Engineer: This site on a phasin family protein from an Anaerolineae bacterium is helical, with small hydrophobic patches among many charged side chains, mostly acidic. How does an antibody Fv cover the patches without stranding those charges?

The target sequence: MNAFNRYVEVGQAWFDTQVKVGQSWFESLKAVEFTNLAPMWDKTIDAYQASLQSTLDAEVAGTKIWFEEVYAVENLPQPAVDVVKQMQAATEKVTETQQTFADNWVTLLRKVDLKELPLAGIELELPKKAAPKAAKKAA

The starting Fv: VH: EVQLQQSGAELVKPGASVKLSCKASGYTFTDYAMHWVKQRPGRGLEWIGRISPETGFIKYNLKFKSKATLTVDKPSSTAYMQLSSLTSEDSAVYYCARLPSYFHYDGGYWGQGTTLTVSS VL: QAVVTQESALTTSPGETVTLTCRSSTGSVAAYADVNWVQEKPRHLFTGLIGGTSNRLPGVPARFSGSLIGNKAALTITGAQTEDEAIYFCALIRTYTWVFGGGTKLTVL

Backbone model:
């Protein structure tokens, strides 16, 4: 399988995940009772977390493909190989930092108490924009 | 030659805590994450989590997040796993492992395992 | 939440080619899911075989190869030897989280 096909597979998997996440989130909104919004918030954070995680997963997968293609180059001089290894190590540290931030951020978001927010008196944007239109075409 | 030397077998009572160790040699300890894996007879392998010694980044299997605590001591090249509130379900063989990084494939080294028995 | 499924047991003979498979409950082993293969021999002797779905780890005999076949990952042993009798685990990796399969007991008669 050539590298271009591998990149396409990563992009398709990401896109399909966004569609599934959006569909699941919309289905959960149909079950929301007006008098109890706490389950809606948890379901919204579940969708947000799934979307964020799939985006990080796609970034990591694409980066992996790039490094594998670099190492497949014939006659790559050892100094160049050594530099690429350093680039890999640095990239892994960056992605670890991104994952740590994402995990901590989602944890903070789940602690939000909707009853304590001033949004009760503020007009909100409707969730109609939460599902990408391109995602519905894939279904 | 990469070696992961684990601490000896433990026999402990329910409700106690235990701290297992894994001393690494033959490589730069801070360059690779250390993984912990649980094995019970007939249950296969369960991934507990991983820790990056350089950054302190930890990722837990959610099943073990309230059970296990991963730490490292960089000067001694030693990884630790503390298991708390022990029950009979925690009786198993526990391994440390340097597994392949998602970005490169120079892992695959396992410790010899530490047998933990939780008995009243 | 993914369940990783492997054959519980397979039997082969010396010199034969055998293929072990690894499947995810969430569908295809997608392009961004990485697969590792690990061998367990008696007395808890674990050896990594394959990382990155298809990359043979240092010191692993050339008869071991990893691949994707359809929506599954596969470990192929070309020319099985009697010392290959072991339990083989696959692991599905999603970024930093690992899920092991139940293991395949390979018997070489």
């Amino acid at each position: 399988m050539n590298a271009f096909n591998r990149y396409v597979e990563v992009g398709q998997a990401w896109f399909d995940t966004q569609v599934k996440v959006g569909q699941s989130w919309f289905e959960s909104l149909k079950a929301v009772e007006f008098t109890n919004l706490a389950p809606m918030w948890d379901k919204t954070i579940d969708a947000y977390q799934a979307s964020l995680q799939s985006t990080l997963d796609a970034e990591v997968a694409g980066t992996k493909i790039w490094f594998e293609e670099v190492y497949a180059v014939e006659n790559l001089p050892q100094p160049a190989v050594d530099v690429v290894k350093q680039m890999q190590a640095a990239t892994e540290k960056v992605t670890e930092t991104q994952q740590t931030f994402a995990d901590n951020w989602v944890t903070l978001l789940r602690k939000v108490d909707l009853k304590e927010l001033p949004l009760a008196g503020i007009e909100l944007e409707l969730p109609k924009k939460a599902a990408p239109k391109a995602a519905k075409k894939a279904a | 030659e990469v070696q992961l030397q684990q601490s000896g077998a433990e026999l402990v009572k329910p409700g106690a805590s235990v701290k297992l160790s894994c001393k690494a040699s033959g490589y730069t300890f801070t360059d690779y994450a250390m993984h912990w894996v649980k094995q019970r007879p007939g249950r296969g392998l369960e991934w507990i989590g991983r820790i990056s010694p350089e950054t302190g980044f930890i990722k837990y299997n959610l099943k073990f997040k309230s059970k296990a605590t991963l730490t490292v001591d960089k000067p001694s090249s030693t990884a630790y796993m503390q298991l708390s509130s022990l029950t009979s379900e925690d009786s198993a063989v526990y391994y440390c492992a340097r597994l392949p990084s998602y970005f490169h494939y120079d892992g695959g080294y396992w410790g010899q395992g530490t047998t933990l028995t939780v008995s009243s | 939440q993914a369940v990783v499924t492997q054959e519980s047991a397979l039997t082969t003979s010396p010199g034969e080619t055998v293929t072990l498979t690894c499947r995810s409950s969430t569908g295809s082993v997608a392009a961004y899911a990485d697969v590792n293969w690990v061998q367990e021999k008696p007395r808890h002797l674990f050896t990594g075989l394959i990382g990155g779905t298809s990359n043979r780890l240092p010191g692993v005999p050339a008869r071991f190869s990893g691949s994707l076949i359809g929506n599954k990952a596969a470990l192929t042993i070309t020319g099985a030897q009697t010392e290959d009798e072991a339990i083989y685990f696959c692991a599905l990796i999603r970024t930093y989280t690992w899920v092991f399969g139940g293991g395949t007991k390979l018997t070489v008669l």

Analyst: Every structure and binding effect here is computed, not measured. Numbering is sequential along each chain. HC and LC mark the binder's heavy and light chains, and unmarked residues are the target's. Each variant is compared with the parent sequence, the best design so far.

Engineer: HC Phe57 rests on Glu96, Gln99 and Thr100, while LC Gly52 grazes Lys64. Would the Fv bind better or worse after HC F57K/LC G52S?

Analyst: Worse, the prediction says. HC Lys57 keeps Glu96 and hydrogen-bonds to Thr97, but leaves Gln99 and Thr100. LC Ser52 still only grazes Lys64, so losing the ring's broad face probably matters more.

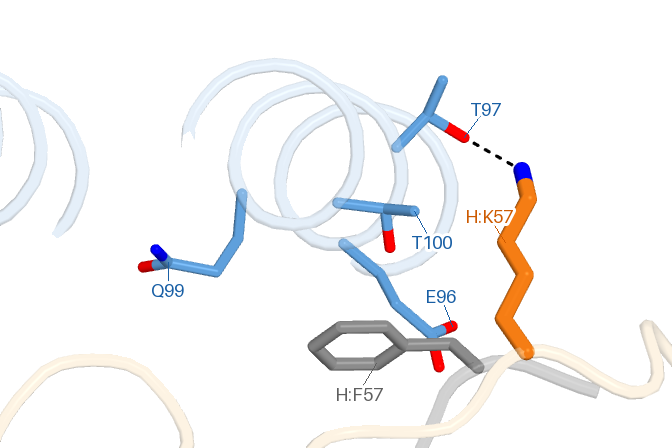
HC F57K near target Glu96, Thr97, Gln99 and Thr100, with old side chains gray, new ones orange and target residues blue. Only one of the repeated predictions is pictured each time, with dashes for its possible hydrogen bonds; a bond that most other predictions lack is treated as absent in the text.

Engineer: HC Ser52 brushes Glu96, HC Tyr102 covers Val60, Ala61 and Lys64, and LC Tyr96 lies along Thr95, Glu96 and Gln99. Is HC S52K/HC Y102M/LC Y96R expected to keep, gain or lose binding?

Analyst: It is likely to lose a great deal. No reliable pose emerges, so removing two interface rings is only a plausible cause.

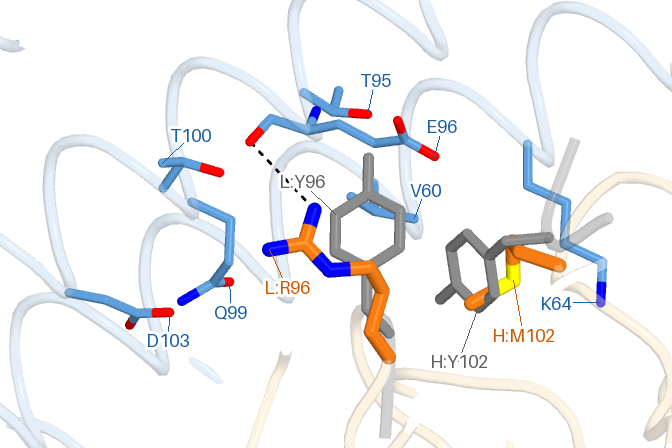
LC Y96R and HC Y102M with target Val60, Lys64, Thr95, Glu96 and Gln99.

Engineer: HC Lys59 forms a salt bridge with Asp103, and LC Ala31 skims Glu9, Val10 and Ala61. Does HC K59L/LC A31H strengthen, weaken or preserve binding?

Analyst: Weakens it, by this estimate. The pose is uncertain, but leucine cannot pair with a carboxylate, and histidine may crowd alanine's space.

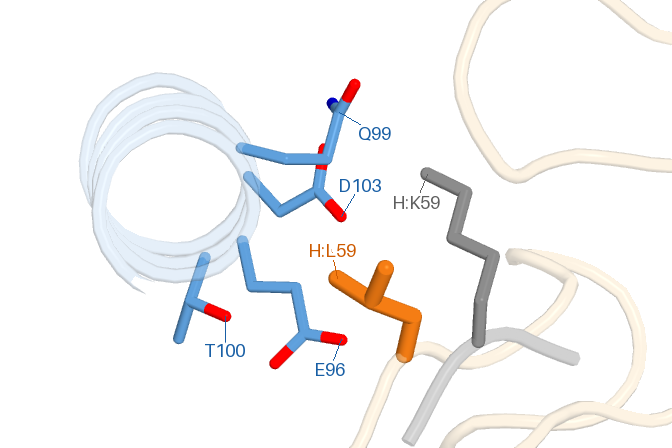
HC K59L near target Thr100 and Asp103.

Engineer: HC Y102F/LC I93L changes the ring over Val60, Ala61 and Lys64, plus a residue with no steady target contact. Should it bind worse than the parent?

Analyst: No, it should bind better, and it becomes the parent. HC Phe102 keeps the same neighbors, and LC Leu93 stays off the target. Shedding a hydroxyl may suit this patch, or leucine may settle its loop.

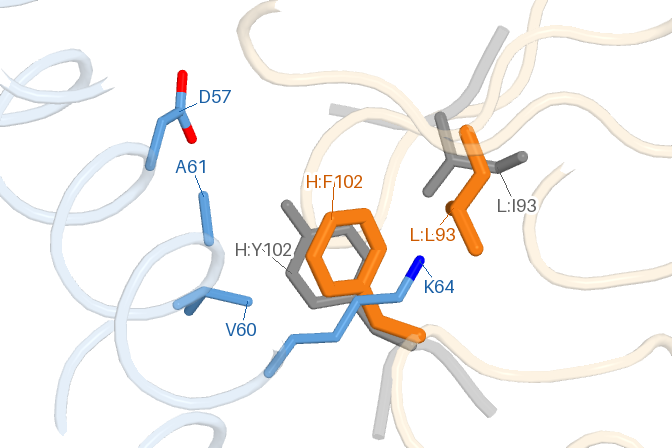
HC Y102F and LC I93L with target Val60, Ala61 and Lys64.

Engineer: LC Arg94 pairs with Asp57, and LC Tyr96 hydrogen-bonds to Thr95 and the Glu96 backbone. Tell me whether LC R94Y/LC Y96L leaves binding better or worse.

Analyst: Neither; predicted binding is about equal, so the parent stays. LC Tyr94 hardly reaches Asp57, and LC Leu96 meets Glu96 and Gln99 without hydrogen bonds. New packing, HC Phe103 on Phe67 and LC Thr95 on Leu56, may compensate.

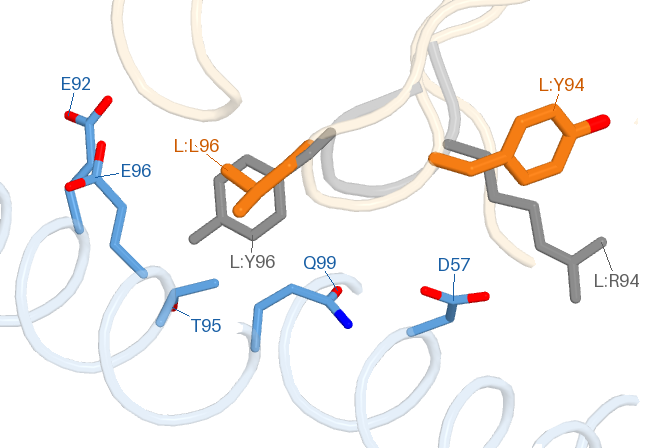
LC Y96L and LC R94Y with target Asp57, Thr95, Glu96 and Gln99.

Engineer: HC Phe102 covers Val60, Ala61 and Lys64, and LC Asp34 pairs with that lysine. Better or worse after HC F102L/LC D34R?

Analyst: Much worse, as modelled. HC Leu102 retains only Val60, and LC Arg34 puts a positive charge beside Lys64. Repulsion and thinner packing probably both contribute.

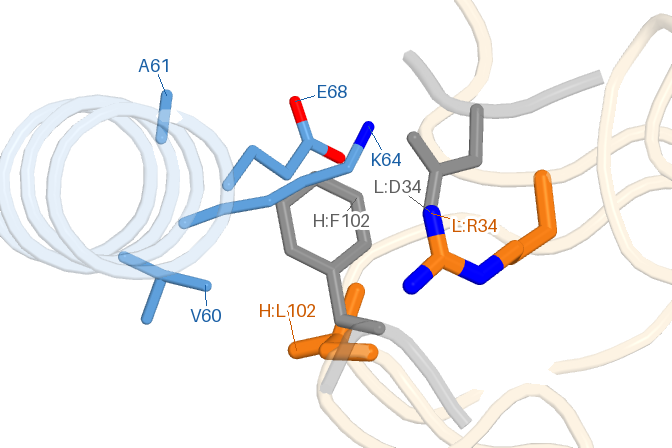
HC F102L and LC D34R with target Val60, Ala61 and Lys64.

Engineer: HC Phe57 spans Glu96, Gln99 and Thr100; LC Tyr32 spans Ala13, Asp57 and Ala61. Should HC F57H/LC Y32R keep, gain or lose binding?

Analyst: It is likely to lose binding. HC His57 keeps all three neighbors, but LC Arg32 holds only Ala13 and forms no salt bridge with Asp57. A flat ring seems to fit there better, though histidine may share the blame.

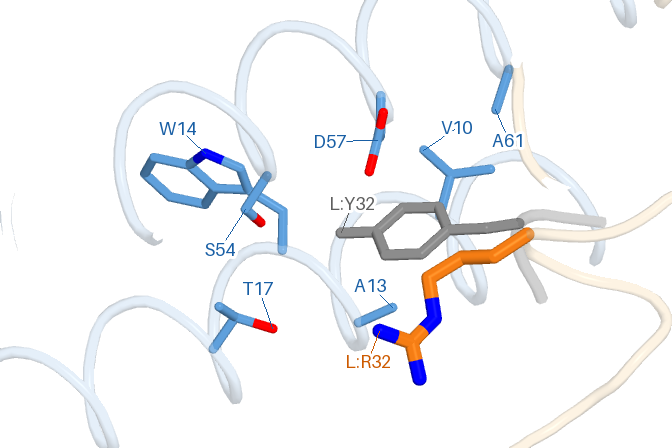
LC Y32R with target Ala13, Asp57 and Ala61.

Engineer: HC F57E/HC F103Y replaces that same ring by Glu96 and another against Val60, Thr63, Gln88 and Glu92. What is your best estimate?

Analyst: It weakens binding greatly, by this estimate, with no dependable pose. A glutamate beside Glu96 could be repelled, and the tyrosine cannot be judged separately.

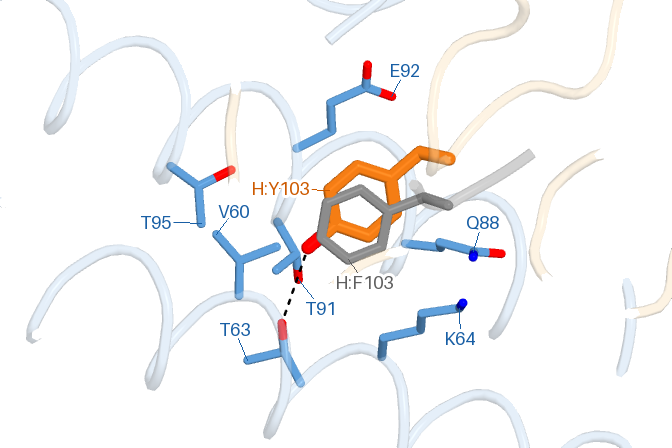
HC F103Y with target Val60, Thr63, Gln88 and Glu92.

Engineer: HC Ser101 just reaches Glu92, and HC Gly107 has no steady contact. Should HC S101R/HC G107S bind worse than the parent?

Analyst: No, it should bind far better, and both substitutions carry forward. HC Arg101 forms a salt bridge with Glu92, and HC Phe103 gains Phe67 and Tyr71, although bridges to Glu96 and Lys93 disappear. Arginine's reach and charge suit this acidic spot, but HC Ser107, still off the target, may help shape the loop.

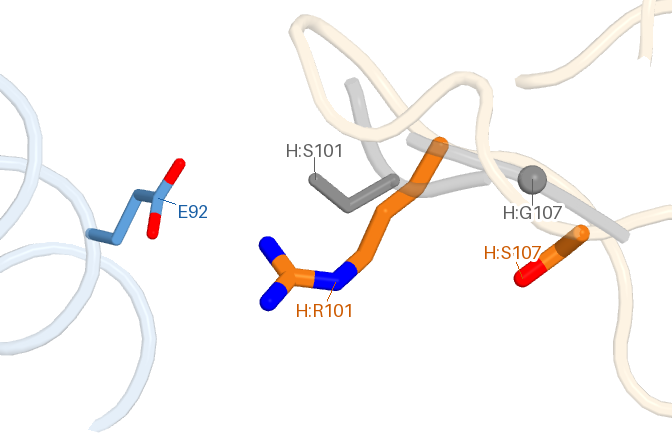
HC S101R and HC G107S with target Glu92.

Engineer: LC Leu93 makes no steady contact, while LC Tyr96 lies on Thr95, Glu96 and Gln99. Does LC L93E/LC Y96L leave binding better or worse?

Analyst: Far worse, in the prediction. LC Leu96 keeps the packing but loses a backbone hydrogen bond. That leucine was tolerated in an earlier combination, so I suspect LC Glu93 unsettles the loop, despite not touching the target.

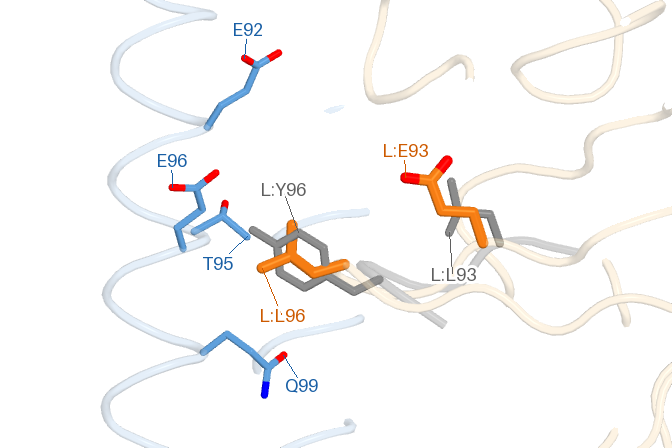
LC Y96L and LC L93E with target Thr95, Glu96 and Gln99.

Engineer: HC Phe102 now touches Lys64 and Glu68, HC Phe103 touches Phe67, Glu68, Tyr71 and Gln88, and LC Ser28 hydrogen-bonds to Glu9. Better or worse after HC F102Y/HC F103Y/LC S28D?

Analyst: Worse, apparently, in the model. HC Tyr102 meets Val60 and Lys64, and HC Tyr103 hydrogen-bonds to the Lys64 backbone. LC Asp28 loses Glu9, plausibly because the two acids repel.

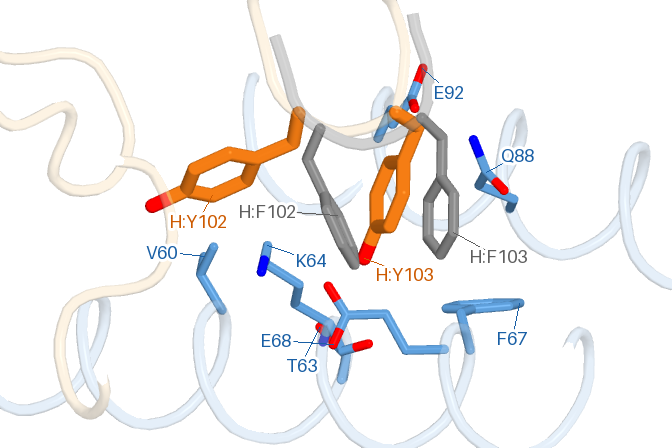
HC F103Y and HC F102Y with target Val60, Lys64, Phe67 and Gln88.

Engineer: HC F57S/LC A31M/LC D34Y alters the ring on Glu96, the alanine against Glu9 and the partner of Lys64. Keep, gain or lose?

Analyst: A large loss is predicted. Without a trustworthy pose, I can only infer that giving up both a ring and a salt bridge is costly.

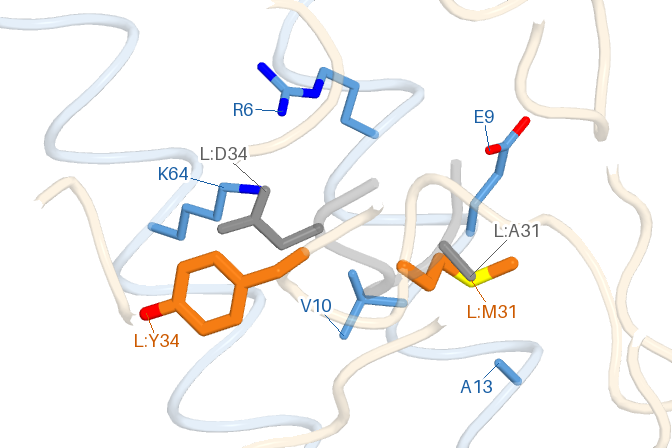
LC A31M and LC D34Y with target Glu9, Val10 and Lys64.

Engineer: HC F103Y/LC S28D changes the ring by Phe67 and Tyr71 and the serine bonded to Glu9, leaving HC Phe102 alone. Your estimate?

Analyst: It greatly weakens predicted binding. HC Tyr103 shifts toward Thr63, Thr91 and Glu92, and LC Asp28 again loses Glu9. The loss was smaller with HC F102Y included, suggesting that the tyrosines work better together.

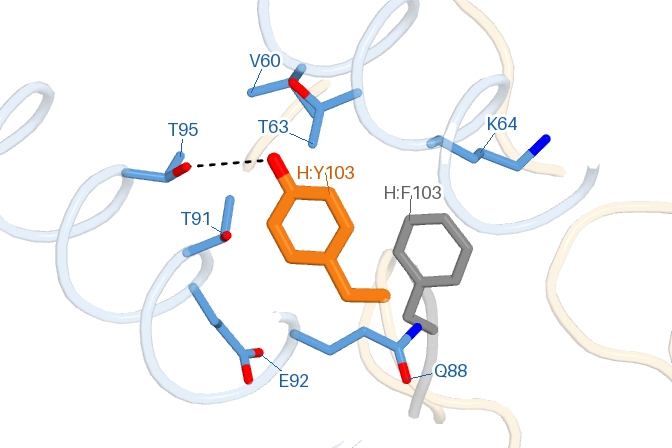
HC F103Y with target Thr63, Lys64, Thr91 and Glu92, the old binder laid onto the new pose.

Engineer: LC Ala30 brushes Met1 and Glu9, and LC Arg94 pairs with Asp57. Should LC A30T/LC R94K bind worse than the parent?

Analyst: Yes, it should. LC Thr30 gains a hydrogen bond to Glu9, while LC Lys94 touches Asp57 without a salt bridge. That bridge was lost earlier at no net cost, so the contacts explain this only partly.

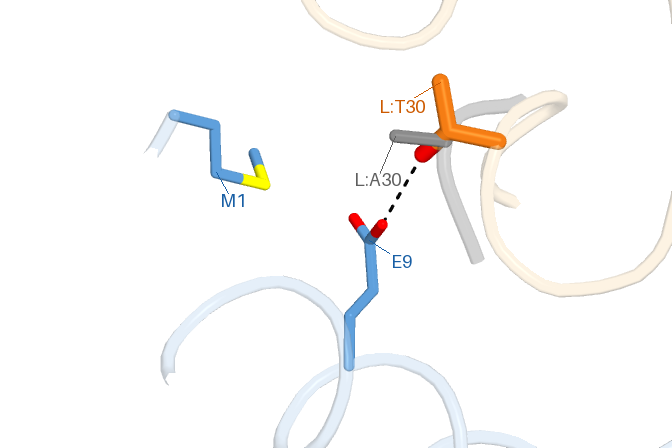
LC A30T with target Met1 and Glu9.

Engineer: HC Phe102 leans on Lys64 and Glu68, and LC Thr95 hydrogen-bonds to Asp57. Does HC F102G/LC T95D leave binding better or worse?

Analyst: Far worse, by prediction, and the pose is unresolved. Glycine removes the ring, and aspartate would probably repel Asp57.

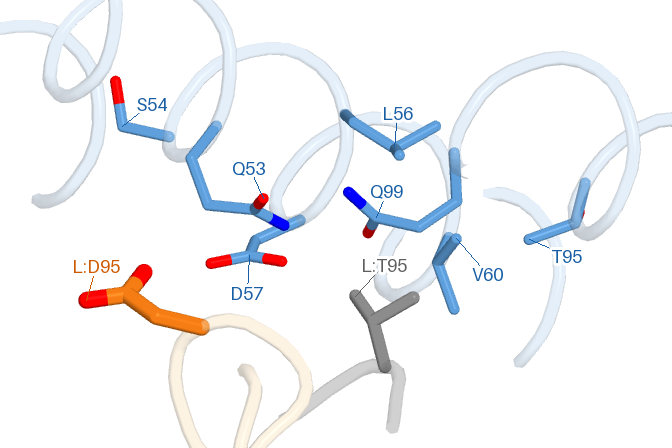
LC T95D near target Asp57, the variant laid onto the earlier design's pose.

Engineer: HC F102Y/HC F103Y/LC V29L changes the rings by Lys64 and Phe67, plus a valine with no steady contact. Better or worse?

Analyst: Better, as computed, and it becomes the parent. HC Tyr102 covers Val60 and Lys64. HC Tyr103 hydrogen-bonds to the Lys64 backbone and nestles against Phe67, Gln88 and Glu92. LC Leu29 stays off the target. The same tyrosines lost ground alongside LC S28D, so keeping the serine, adding the leucine, or both seem to make the difference.

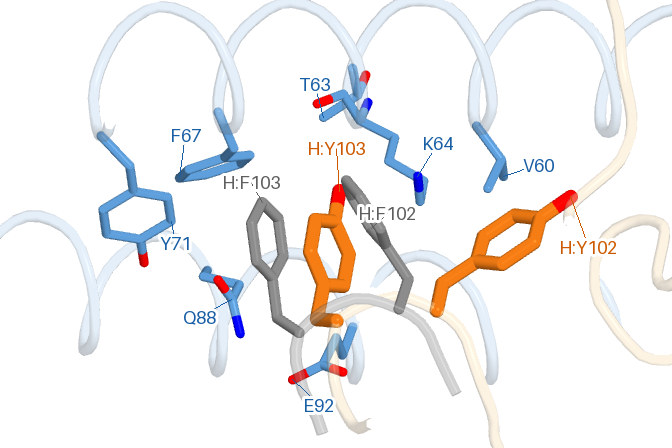
HC F103Y and HC F102Y with target Val60, Lys64, Phe67, Gln88 and Glu92.

Engineer: HC Tyr102 sits on Val60 and Lys64, LC Ala31 on Glu9 and Val10, and LC Thr95 bonds to Asp57. Is HC Y102W/LC A31K/LC T95P expected to keep, gain or lose binding?

Analyst: It is likely to lose heavily. HC Trp102 keeps its neighbors and LC Lys31 pairs with Glu9, but LC Pro95 cannot donate a hydrogen bond to Asp57. HC Thr55 also leaves Glu96, and HC Tyr103 leaves Phe67. Added bulk or a stiffer loop may disturb the fit.

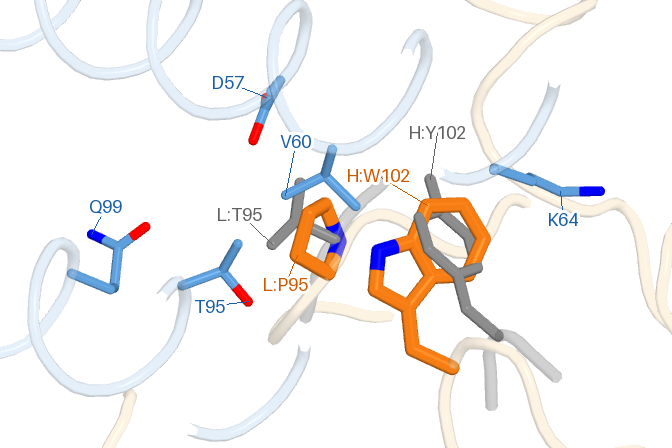
HC Y102W and LC T95P with target Asp57, Val60 and Lys64.

Engineer: Which design comes out best overall?

Analyst: The one with HC S101R/HC F103Y/HC G107S/LC V29L/LC I93L, and HC position 102 back at tyrosine. It has a confident modelled interface and is predicted to bind far better than the start.

Its sequence: VH: EVQLQQSGAELVKPGASVKLSCKASGYTFTDYAMHWVKQRPGRGLEWIGRISPETGFIKYNLKFKSKATLTVDKPSSTAYMQLSSLTSEDSAVYYCARLPRYYHYDSGYWGQGTTLTVSS VL: QAVVTQESALTTSPGETVTLTCRSSTGSLAAYADVNWVQEKPRHLFTGLIGGTSNRLPGVPARFSGSLIGNKAALTITGAQTEDEAIYFCALLRTYTWVFGGGTKLTVL

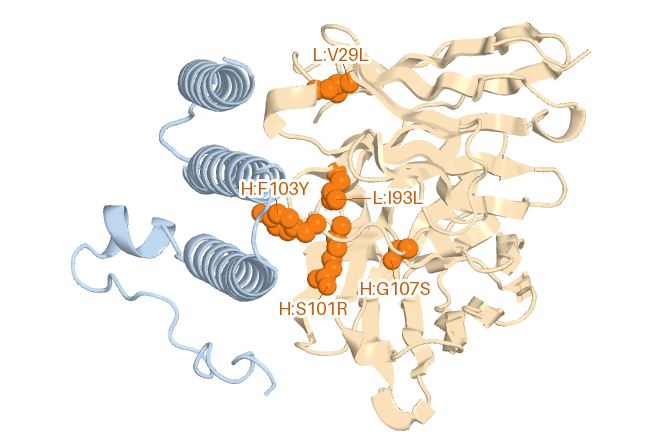
The whole final complex, target pale blue and binder pale orange, with side chains that differ from the start as orange spheres.

Engineer: So what does this target want from a binder?

Analyst: The predictions favor aromatic rings lying across its helices: HC 57 on Glu96, Gln99 and Thr100, HC 102 and 103 around Val60, Lys64 and Phe67, and LC 32 by Ala13 and Asp57. LC Tyr96 contributes too, though leucine there was tolerated once.

Around the rings, they favor matched polar partners: HC Lys59 for Asp103, LC Asp34 for Lys64, LC Thr95 for Asp57 and HC Thr55 for Glu96. HC Arg101 with HC Ser107 gave the largest predicted gain, although the final model shows HC His104 bonding to Glu92 instead of the arginine.

They favor keeping LC 31 small and LC 93 hydrophobic. They disfavor acids facing Glu9, Asp57 or Glu96, a positive charge facing Lys64, and stripping the central rings. Most substitutions came in groups, so these preferences remain inferences.